Antibody Fv variants against a Synechocystis hydrolase

The target's N-terminal methionine lies between the antibody's two chains in the starting model, touching both CDR-H3 and the light chain. The target is 1,4-dihydroxy-2-naphthoyl-CoA hydrolase from Synechocystis. All complexes here are modeled, and all binding outcomes are predictions drawn from them, not measurements.

Target sequence: MGTFTYERQVYLADTDGAGVVYFNQFLQMCHEAYESWLSSEHLSLQNIISVGDFALPLVHASIDFFAPAHCGDRLLVNLTITQASAHRFCCDYEISQAESAQLLARAQTHHVCIALPERKKAPLPQPWQTAICDLDHP

Starting Fv: VH: QVQLVQSGAEVKKPGSSVKVSCKASGYTFTNSNLHWVRQAPGQGLEWIGVIFLNLDTAAYNQKFKGRATITADKSTSTAYMELSSLRSEDTAVYYCARTYDRSRDPGDRRTVWGQGTLVTVSS VL: QIQLTQSPSSLSASVGDRVTITCSASSSVFYIYWYQQKPGKAPKAWIYKTNKLESGVPSRFSGSGSGTDYTLTISSLQPEDFATYYCQQGLPVNVTFGGGTKVEIK

Computed backbone of the complex, before any changes:
Amino acid sequence: MGTFTYERQVYLADTDGAGVVYFNQFLQMCHEAYESWLSSEHLSLQNIISVGDFALPLVHASIDFFAPAHCGDRLLVNLTITQASAHRFCCDYEISQAESAQLLARAQTHHVCIALPERKKAPLPQPWQTAICDLDHP
Amino acid sequence: QVQLVQSGAEVKKPGSSVKVSCKASGYTFTNSNLHWVRQAPGQGLEWIGVIFLNLDTAAYNQKFKGRATITADKSTSTAYMELSSLRSEDTAVYYCARTYDRSRDPGDRRTVWGQGTLVTVSS
Amino acid sequence: QIQLTQSPSSLSASVGDRVTITCSASSSVFYIYWYQQKPGKAPKAWIYKTNKLESGVPSRFSGSGSGTDYTLTISSLQPEDFATYYCQQGLPVNVTFGGGTKVEIK
Repeated sequence: MGTFTYERQVYLADTDGAGVVYFNQFLQMCHEAYESWLSSEHLSLQNIISVGDFALPLVHASIDFFAPAHCGDRLLVNLTITQASAHRFCCDYEISQAESAQLLARAQTHHVCIALPERKKAPLPQPWQTAICDLDHP
Repeated sequence: QVQLVQSGAEVKKPGSSVKVSCKASGYTFTNSNLHWVRQAPGQGLEWIGVIFLNLDTAAYNQKFKGRATITADKSTSTAYMELSSLRSEDTAVYYCARTYDRSRDPGDRRTVWGQGTLVTVSS
Repeated sequence: QIQLTQSPSSLSASVGDRVTITCSASSSVFYIYWYQQKPGKAPKAWIYKTNKLESGVPSRFSGSGSGTDYTLTISSLQPEDFATYYCQQGLPVNVTFGGGTKVEIK
């Protein structure tokens, strides 16, 4: 059962006027987990952008909410990746309170690899396929 | 290969504490999560908690928060679960189980269980 | 907090029978994991991510489902398949198990 775990503290800026994390901030925390995973694999979005020969646009996002989080809470964002095709992958996220294990949210994002400048679907580059396979398989 | 070896059976009195150990081998200890699960006689499986060894953080089933403590010693690749204020209802086999966090080796990714540790709580 | 209800709690079957075990979640989950446990032994990982067999699991086993409803199927029961099967959800926190399904020889 392979996951990548990202620990994240809730800051005041993440909360709304009712003192709870606003829904879009949970998705931002998921993205932070995704970038943290890429960094741990020595792959970064900055490098993709500077080379400019492919992109990984997000084509779908969804999130379900179960409980609120508040400023000062310590959260765990658990990321699992499933490769759907040679050029498409899905990220599954669970966001939980670190101390209590209370589930706060579940999210999913879908990503497609495209070659630039043509903007046509392309297979994931080999370093990316290797990194995704490590999370997708036990 | 991945192996989890637990400490031996224990008999405890109500109100005391027990600390069960789980020694890991065959993989990089900090690349995985280590769970504790118990099974009362004739009953199903009950999750106690997990330690994220790469983060030095533990999370607990609310039922056990305040009584269960999960720790690890990275120098010996050993995890521990301590349960305090024991009652007869805590009589169970206690299992450690390793789940993969990060690994490039397919054999490292499989969930592996320890052999179990019987803890009997009686007067 | 997600409850898993397994059905049936036990069943009796003959060698060669097709066996189906269900696991219903109280709310939608991403994946179900299945474990096999024989008496006096630790559980063994059996099926992961709903439908993927662990190494060494015979091809007569299969998993399926989505949302709240999941199944484990044994296409032709063999003597070594008599065991208790548990479903599980949660990664790696909020882990919950089903109550188990005991498969017995008829």

Numbering is sequential along each chain, not by an antibody scheme. Each step modifies the incumbent, the best design so far.

1. Incorporating heavy-chain Tyr100→Phe/Asp101→Glu is predicted to boost affinity. Asp101 only grazes the target's first strand, whereas the longer Glu hydrogen-bonds to target Thr3 and Thr5 and lies against Phe4. Phe100 keeps the backbone bond to target Thr3 but gives up tyrosine's contacts with Met1, Gly2 and Asp134. Glutamate's reach is a plausible explanation, though neither substitution is isolated. Both carry forward.

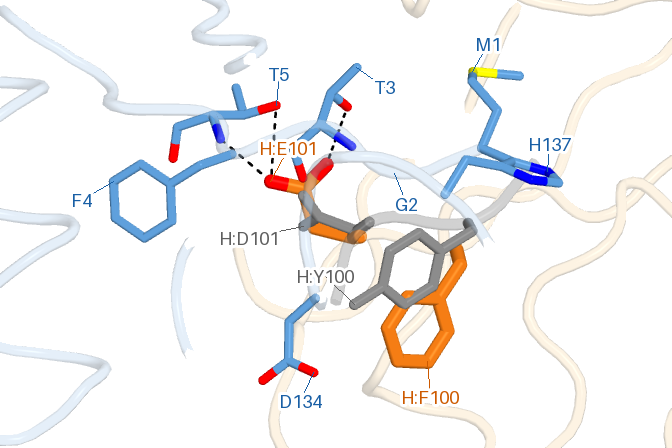
Heavy-chain Tyr100→Phe/Asp101→Glu near target Thr3, Thr5 and Asp134, with old side chains gray, new ones orange and target residues blue. In every panel, a dashed line is a polar contact in that particular model; the text goes by what most predictions agree on, which may be fewer bonds.

2. In terms of binding, heavy-chain Thr57→Ile/Glu101→Arg is a predicted setback from the incumbent. Ile57 replaces a hydrogen bond to target Glu7 with packing. Arg101 reverses the charge and loses glutamate's bonds to target Thr3 and Thr5, while heavy-chain Phe100 loses its backbone pairing. Both substitutions are dropped.

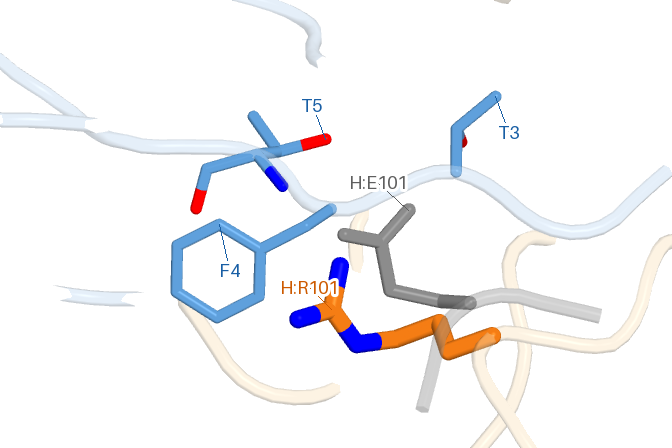
Heavy-chain Glu101→Arg beside target Thr3, Phe4 and Thr5.

3. For heavy-chain Arg102→Ala, the model expects binding to rise sharply. Alanine still rests on target Phe4 and adds a backbone-to-backbone hydrogen bond with Thr3. The small side chain probably lets the loop settle against the strand. This variant becomes the incumbent.

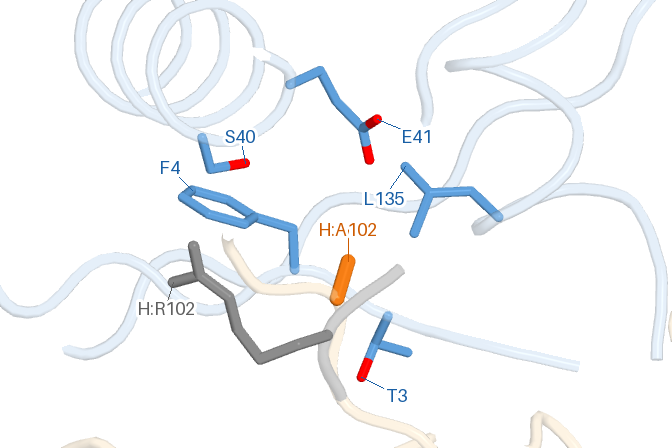
Heavy-chain Arg102→Ala near target Thr3, Phe4 and Ser40.

4. The heavy-chain Ser103→Leu/Arg109→Met variant's predicted binding falls far short of the incumbent's. Ser103 only skims target Ser40, but Arg109 forms a salt bridge with target Asp134 that neutral methionine cannot make. That loss may matter, although the variant cannot be placed reliably on the target.

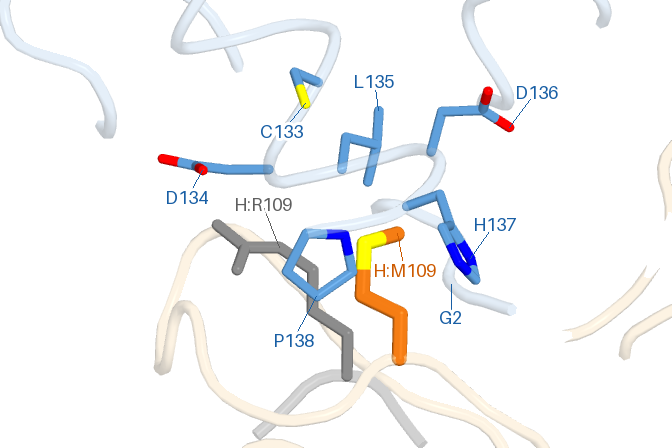
Heavy-chain Arg109→Met near target Asp134 and Pro138.

5. With heavy-chain Phe100→Ser/Thr111→Met, computed binding comes out much weaker than for the incumbent. The Phe100 ring lies against target Gly2 and Asp134, while Thr111 hardly reaches target Met1. No dependable complex emerges for the variant, so blaming the missing ring is only an inference.

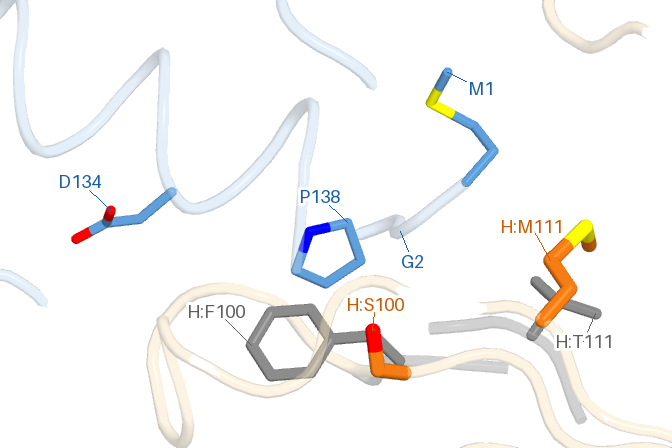
Heavy-chain Phe100→Ser/Thr111→Met near target Met1, Gly2 and Asp134.

6. In terms of binding the target, heavy-chain Phe100→Gln is expected to make the binder far inferior to the incumbent. Glutamine retains the backbone bond to target Thr3 but loses the packing on Gly2 and Asp134. A flexible polar side chain seems a poor replacement for a flat ring here.

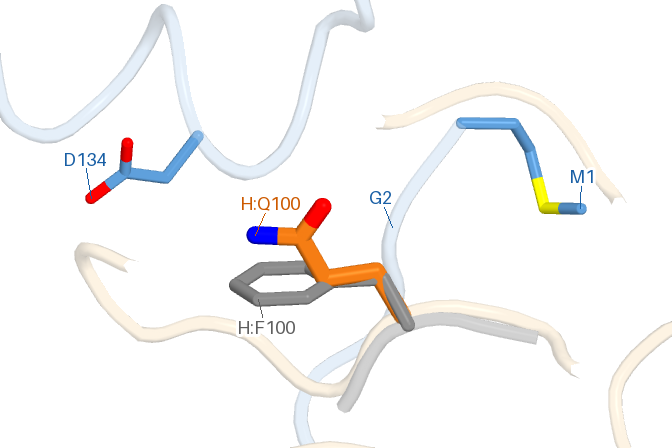
Heavy-chain Phe100→Gln near target Met1, Gly2 and Asp134.

7. Incorporating heavy-chain Ala102→His is predicted to reduce affinity. Histidine adds hydrogen bonds to target Ser40 and Glu41 and packing that extends to Trp37 and Leu135. However, heavy-chain Phe100 leaves target Asp134, and light-chain Lys49 loses bonds to target Thr80 and Thr82. The bulk may shift the rest of the interface.

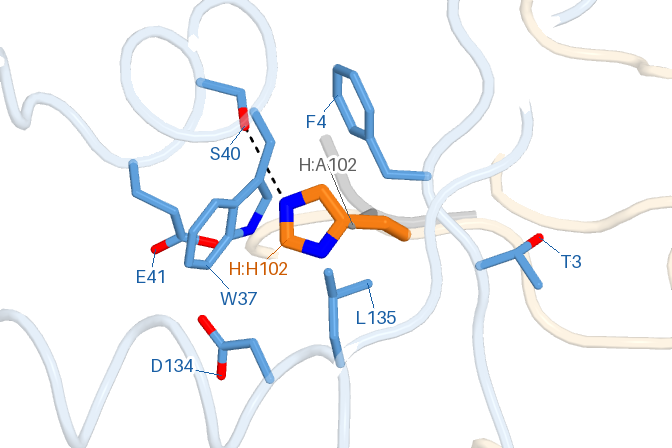
Heavy-chain Ala102→His among target Phe4, Trp37, Ser40 and Glu41.

8. In terms of predicted binding, light-chain Ser28→Arg/Phe30→Ser is neither a gain nor a loss. Position 28 bonds to target Arg106 through its backbone, which arginine preserves. Ser30 gives up the ring's broad packing over target Asp92, Glu94 and Arg106 to Gln108. The contacts do not explain why this costs so little. The incumbent stays.

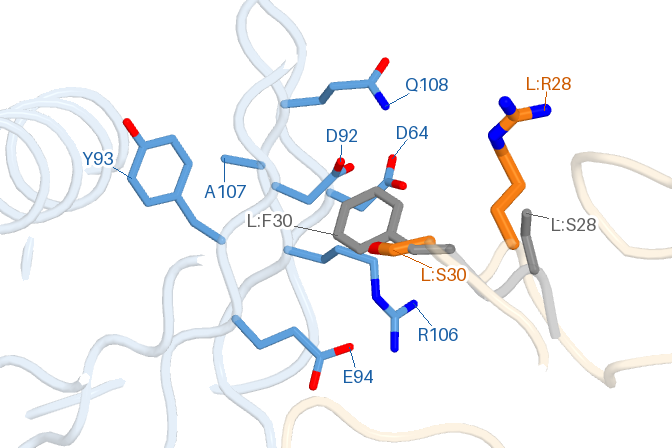
Light-chain Ser28→Arg/Phe30→Ser near target Asp92, Glu94 and Arg106.

9. For heavy-chain Ala58→Lys/light-chain Tyr31→Phe, the model expects binding to hold. Lys58 gains a backbone bond to target Glu99, which alanine scarcely meets. Phe31, lacking the hydroxyl, loses hydrogen bonds to target Thr82 and Asp92 but packs against Thr80 and Asp92. The changes may offset each other, and neither is kept.

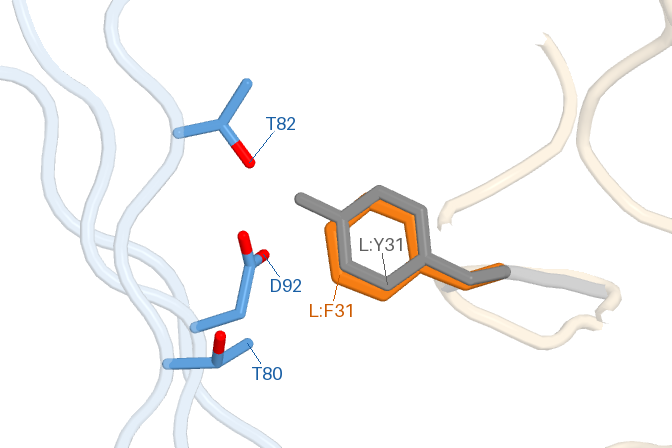
Light-chain Tyr31→Phe beside target Thr80, Thr82 and Asp92.

10. The heavy-chain Asn33→Thr/Ala59→Phe variant greatly underperforms the incumbent in modeled binding. Both original residues make only glancing contact, Asn33 with target Thr3 and Thr5, and Ala59 with target Leu76 and the loop around Glu99. Phenylalanine might crowd that loop, but the variant's placement is uncertain and the cause unresolved.

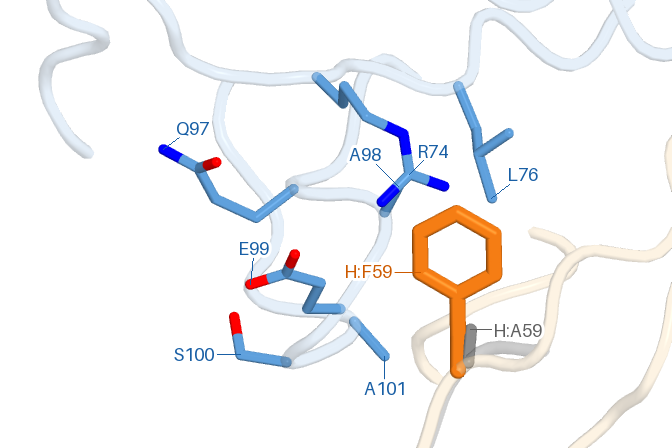
Heavy-chain Ala59→Phe, laid onto the earlier design's pose, near target Leu76, Glu99 and Ala101.

11. With heavy-chain Phe52→Asp/Glu101→Lys, predicted binding comes out far weaker than for the incumbent. Aspartate puts a charge where a ring covers target Thr5 and Leu76, and lysine cannot accept the hydrogen bonds that glutamate takes from the target strand. Either could be responsible, and the model finds no convincing arrangement.

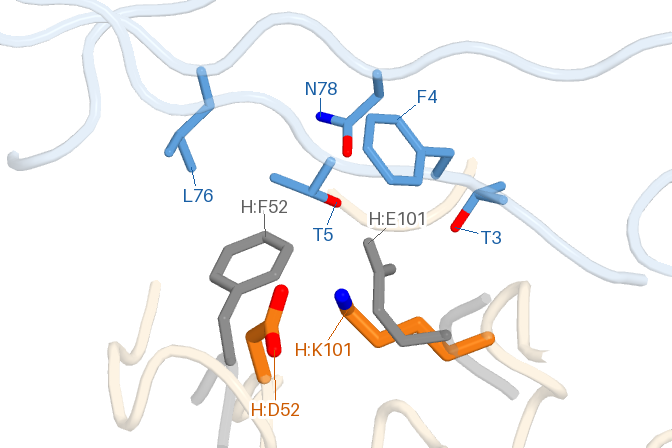
Heavy-chain Phe52→Asp/Glu101→Lys near target Thr3, Thr5 and Leu76.

12. Heavy-chain Arg104→Tyr/light-chain Lys49→Asn is expected to leave the binder far inferior to the incumbent. Arg104 rests on target Ser40. Lys49 forms a salt bridge with target Asp136 and hydrogen-bonds to Thr80, Thr82 and nearby backbone. Short, neutral asparagine probably cannot sustain that network, though no trustworthy structure results and the substitutions are not separated.

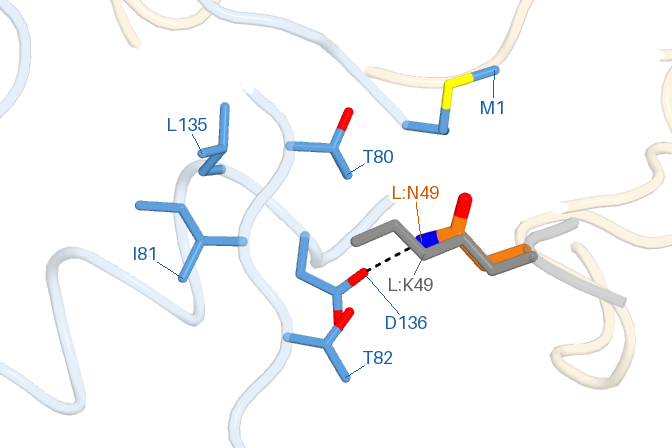
Light-chain Lys49→Asn near target Thr80, Thr82 and Asp136.

13. Incorporating heavy-chain Asn54→Arg/Phe100→Tyr is predicted to raise affinity. Asn54 has no lasting contact, whereas arginine reaches target Phe4 and the backbone of Thr5. The restored Tyr100 keeps the ring packing and adds a hydrogen bond to target Asp134. Either substitution may contribute, and both carry forward, although heavy-chain Thr57 loses its bond to target Glu7.

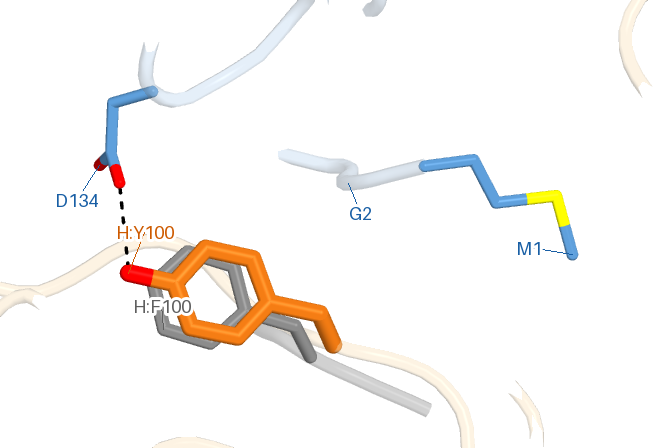
Heavy-chain Phe100→Tyr near target Met1, Gly2 and Asp134.

14. In terms of computed binding, heavy-chain Ala102→Gln is a loss relative to the incumbent. Glutamine forfeits the backbone bond to target Thr3 and only brushes Phe4. Neighboring heavy-chain Tyr100 and Glu101 also lose hydrogen bonds, again suggesting that a larger residue here disturbs the fit.

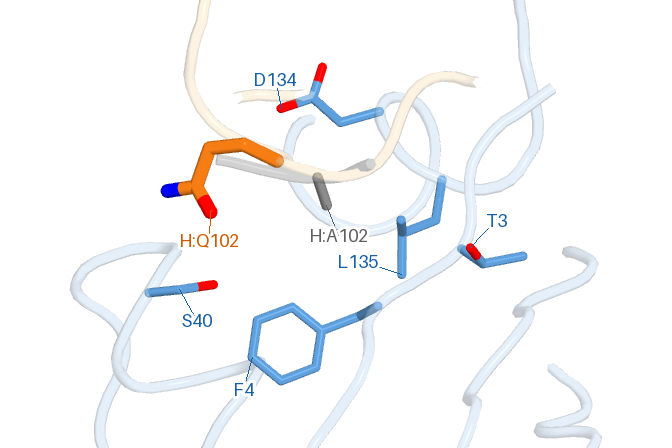
Heavy-chain Ala102→Gln near target Thr3, Phe4 and Ser40.

15. For heavy-chain Thr57→Ile, the model expects binding to stay level. Isoleucine packs against target Glu7, which threonine now hardly contacts. This points toward Glu101→Arg as the liability in step 2, although Thr57 still has a hydrogen bond to lose in that background. The incumbent stays.

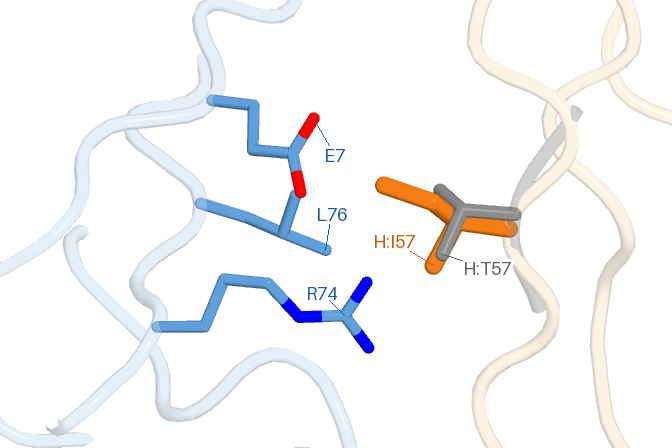
Heavy-chain Thr57→Ile near target Glu7, Arg74 and Leu76.

16. The heavy-chain Arg104→Lys variant's predicted binding parallels the incumbent's. Arginine hydrogen-bonds to target His42, while lysine simply lies against His42 and Ser40. Either long, positive side chain appears adequate, and arginine is retained.

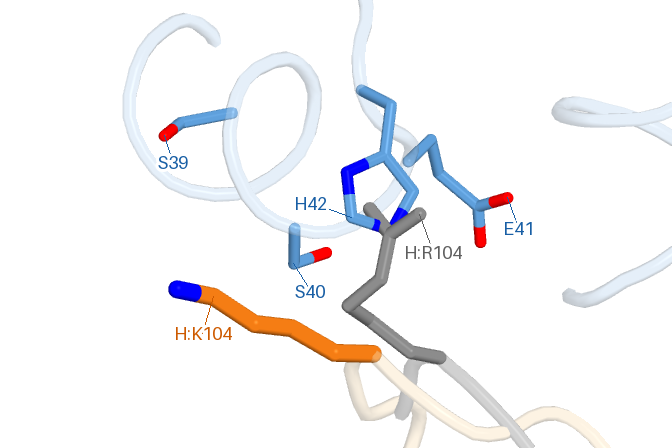
Heavy-chain Arg104→Lys beside target Ser40 and His42.

17. With heavy-chain Glu101→Asp/light-chain Asn51→Ser, modeled binding comes out weaker than for the incumbent. Light-chain position 51 makes no persistent contact in either form. Aspartate keeps the charge but loses the bonds to target Thr3 and Thr5, suggesting, as in step 1, that side-chain length matters.

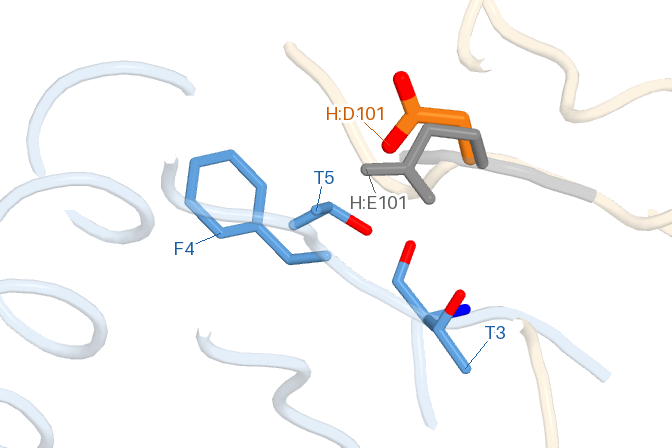
Heavy-chain Glu101→Asp beside target Thr3, Phe4 and Thr5.

The best design overall is the step 13 variant, which differs from the start by heavy-chain Asn54→Arg/Asp101→Glu/Arg102→Ala. Its predicted binding is far better than the start's, and its interface is modeled with confidence.

Final Fv: VH: QVQLVQSGAEVKKPGSSVKVSCKASGYTFTNSNLHWVRQAPGQGLEWIGVIFLRLDTAAYNQKFKGRATITADKSTSTAYMELSSLRSEDTAVYYCARTYEASRDPGDRRTVWGQGTLVTVSS VL: QIQLTQSPSSLSASVGDRVTITCSASSSVFYIYWYQQKPGKAPKAWIYKTNKLESGVPSRFSGSGSGTDYTLTISSLQPEDFATYYCQQGLPVNVTFGGGTKVEIK

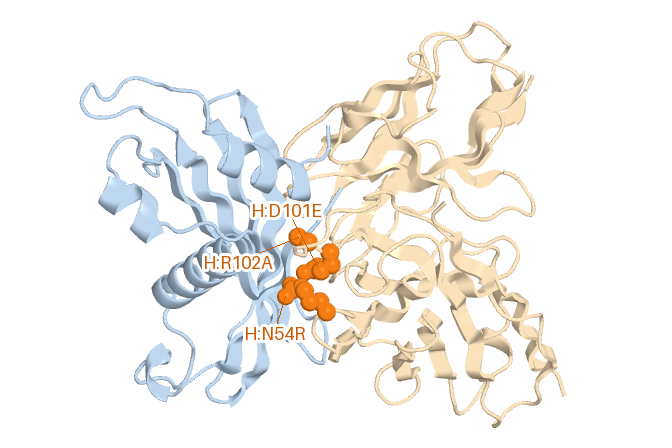
The final complex, with the target pale blue, the binder pale orange and side chains that differ from the start as orange spheres.

The predictions favor a CDR-H3 that pairs its backbone with target Thr3. Heavy-chain position 100 wants an aromatic ring against target Gly2 and Asp134. Heavy-chain 101 wants glutamate, long enough to reach target Thr3 and Thr5, and heavy-chain 102 does best as a small alanine.

Less directly, paired substitutions support keeping positive charges at heavy-chain 109 and light-chain 49, opposite target Asp134 and Asp136. They also support heavy-chain Phe52 over target Thr5 and Leu76, and heavy-chain Arg54 beside target Phe4. Heavy-chain Thr57→Ile and Arg104→Lys are tolerated, as are the CDR-L1 changes in the combinations tried.

In the heavy chain, the predictions disfavor removing the ring at 100, shortening the side chain or reversing its charge at 101, and adding bulk at 102, even when that bulk brings new contacts.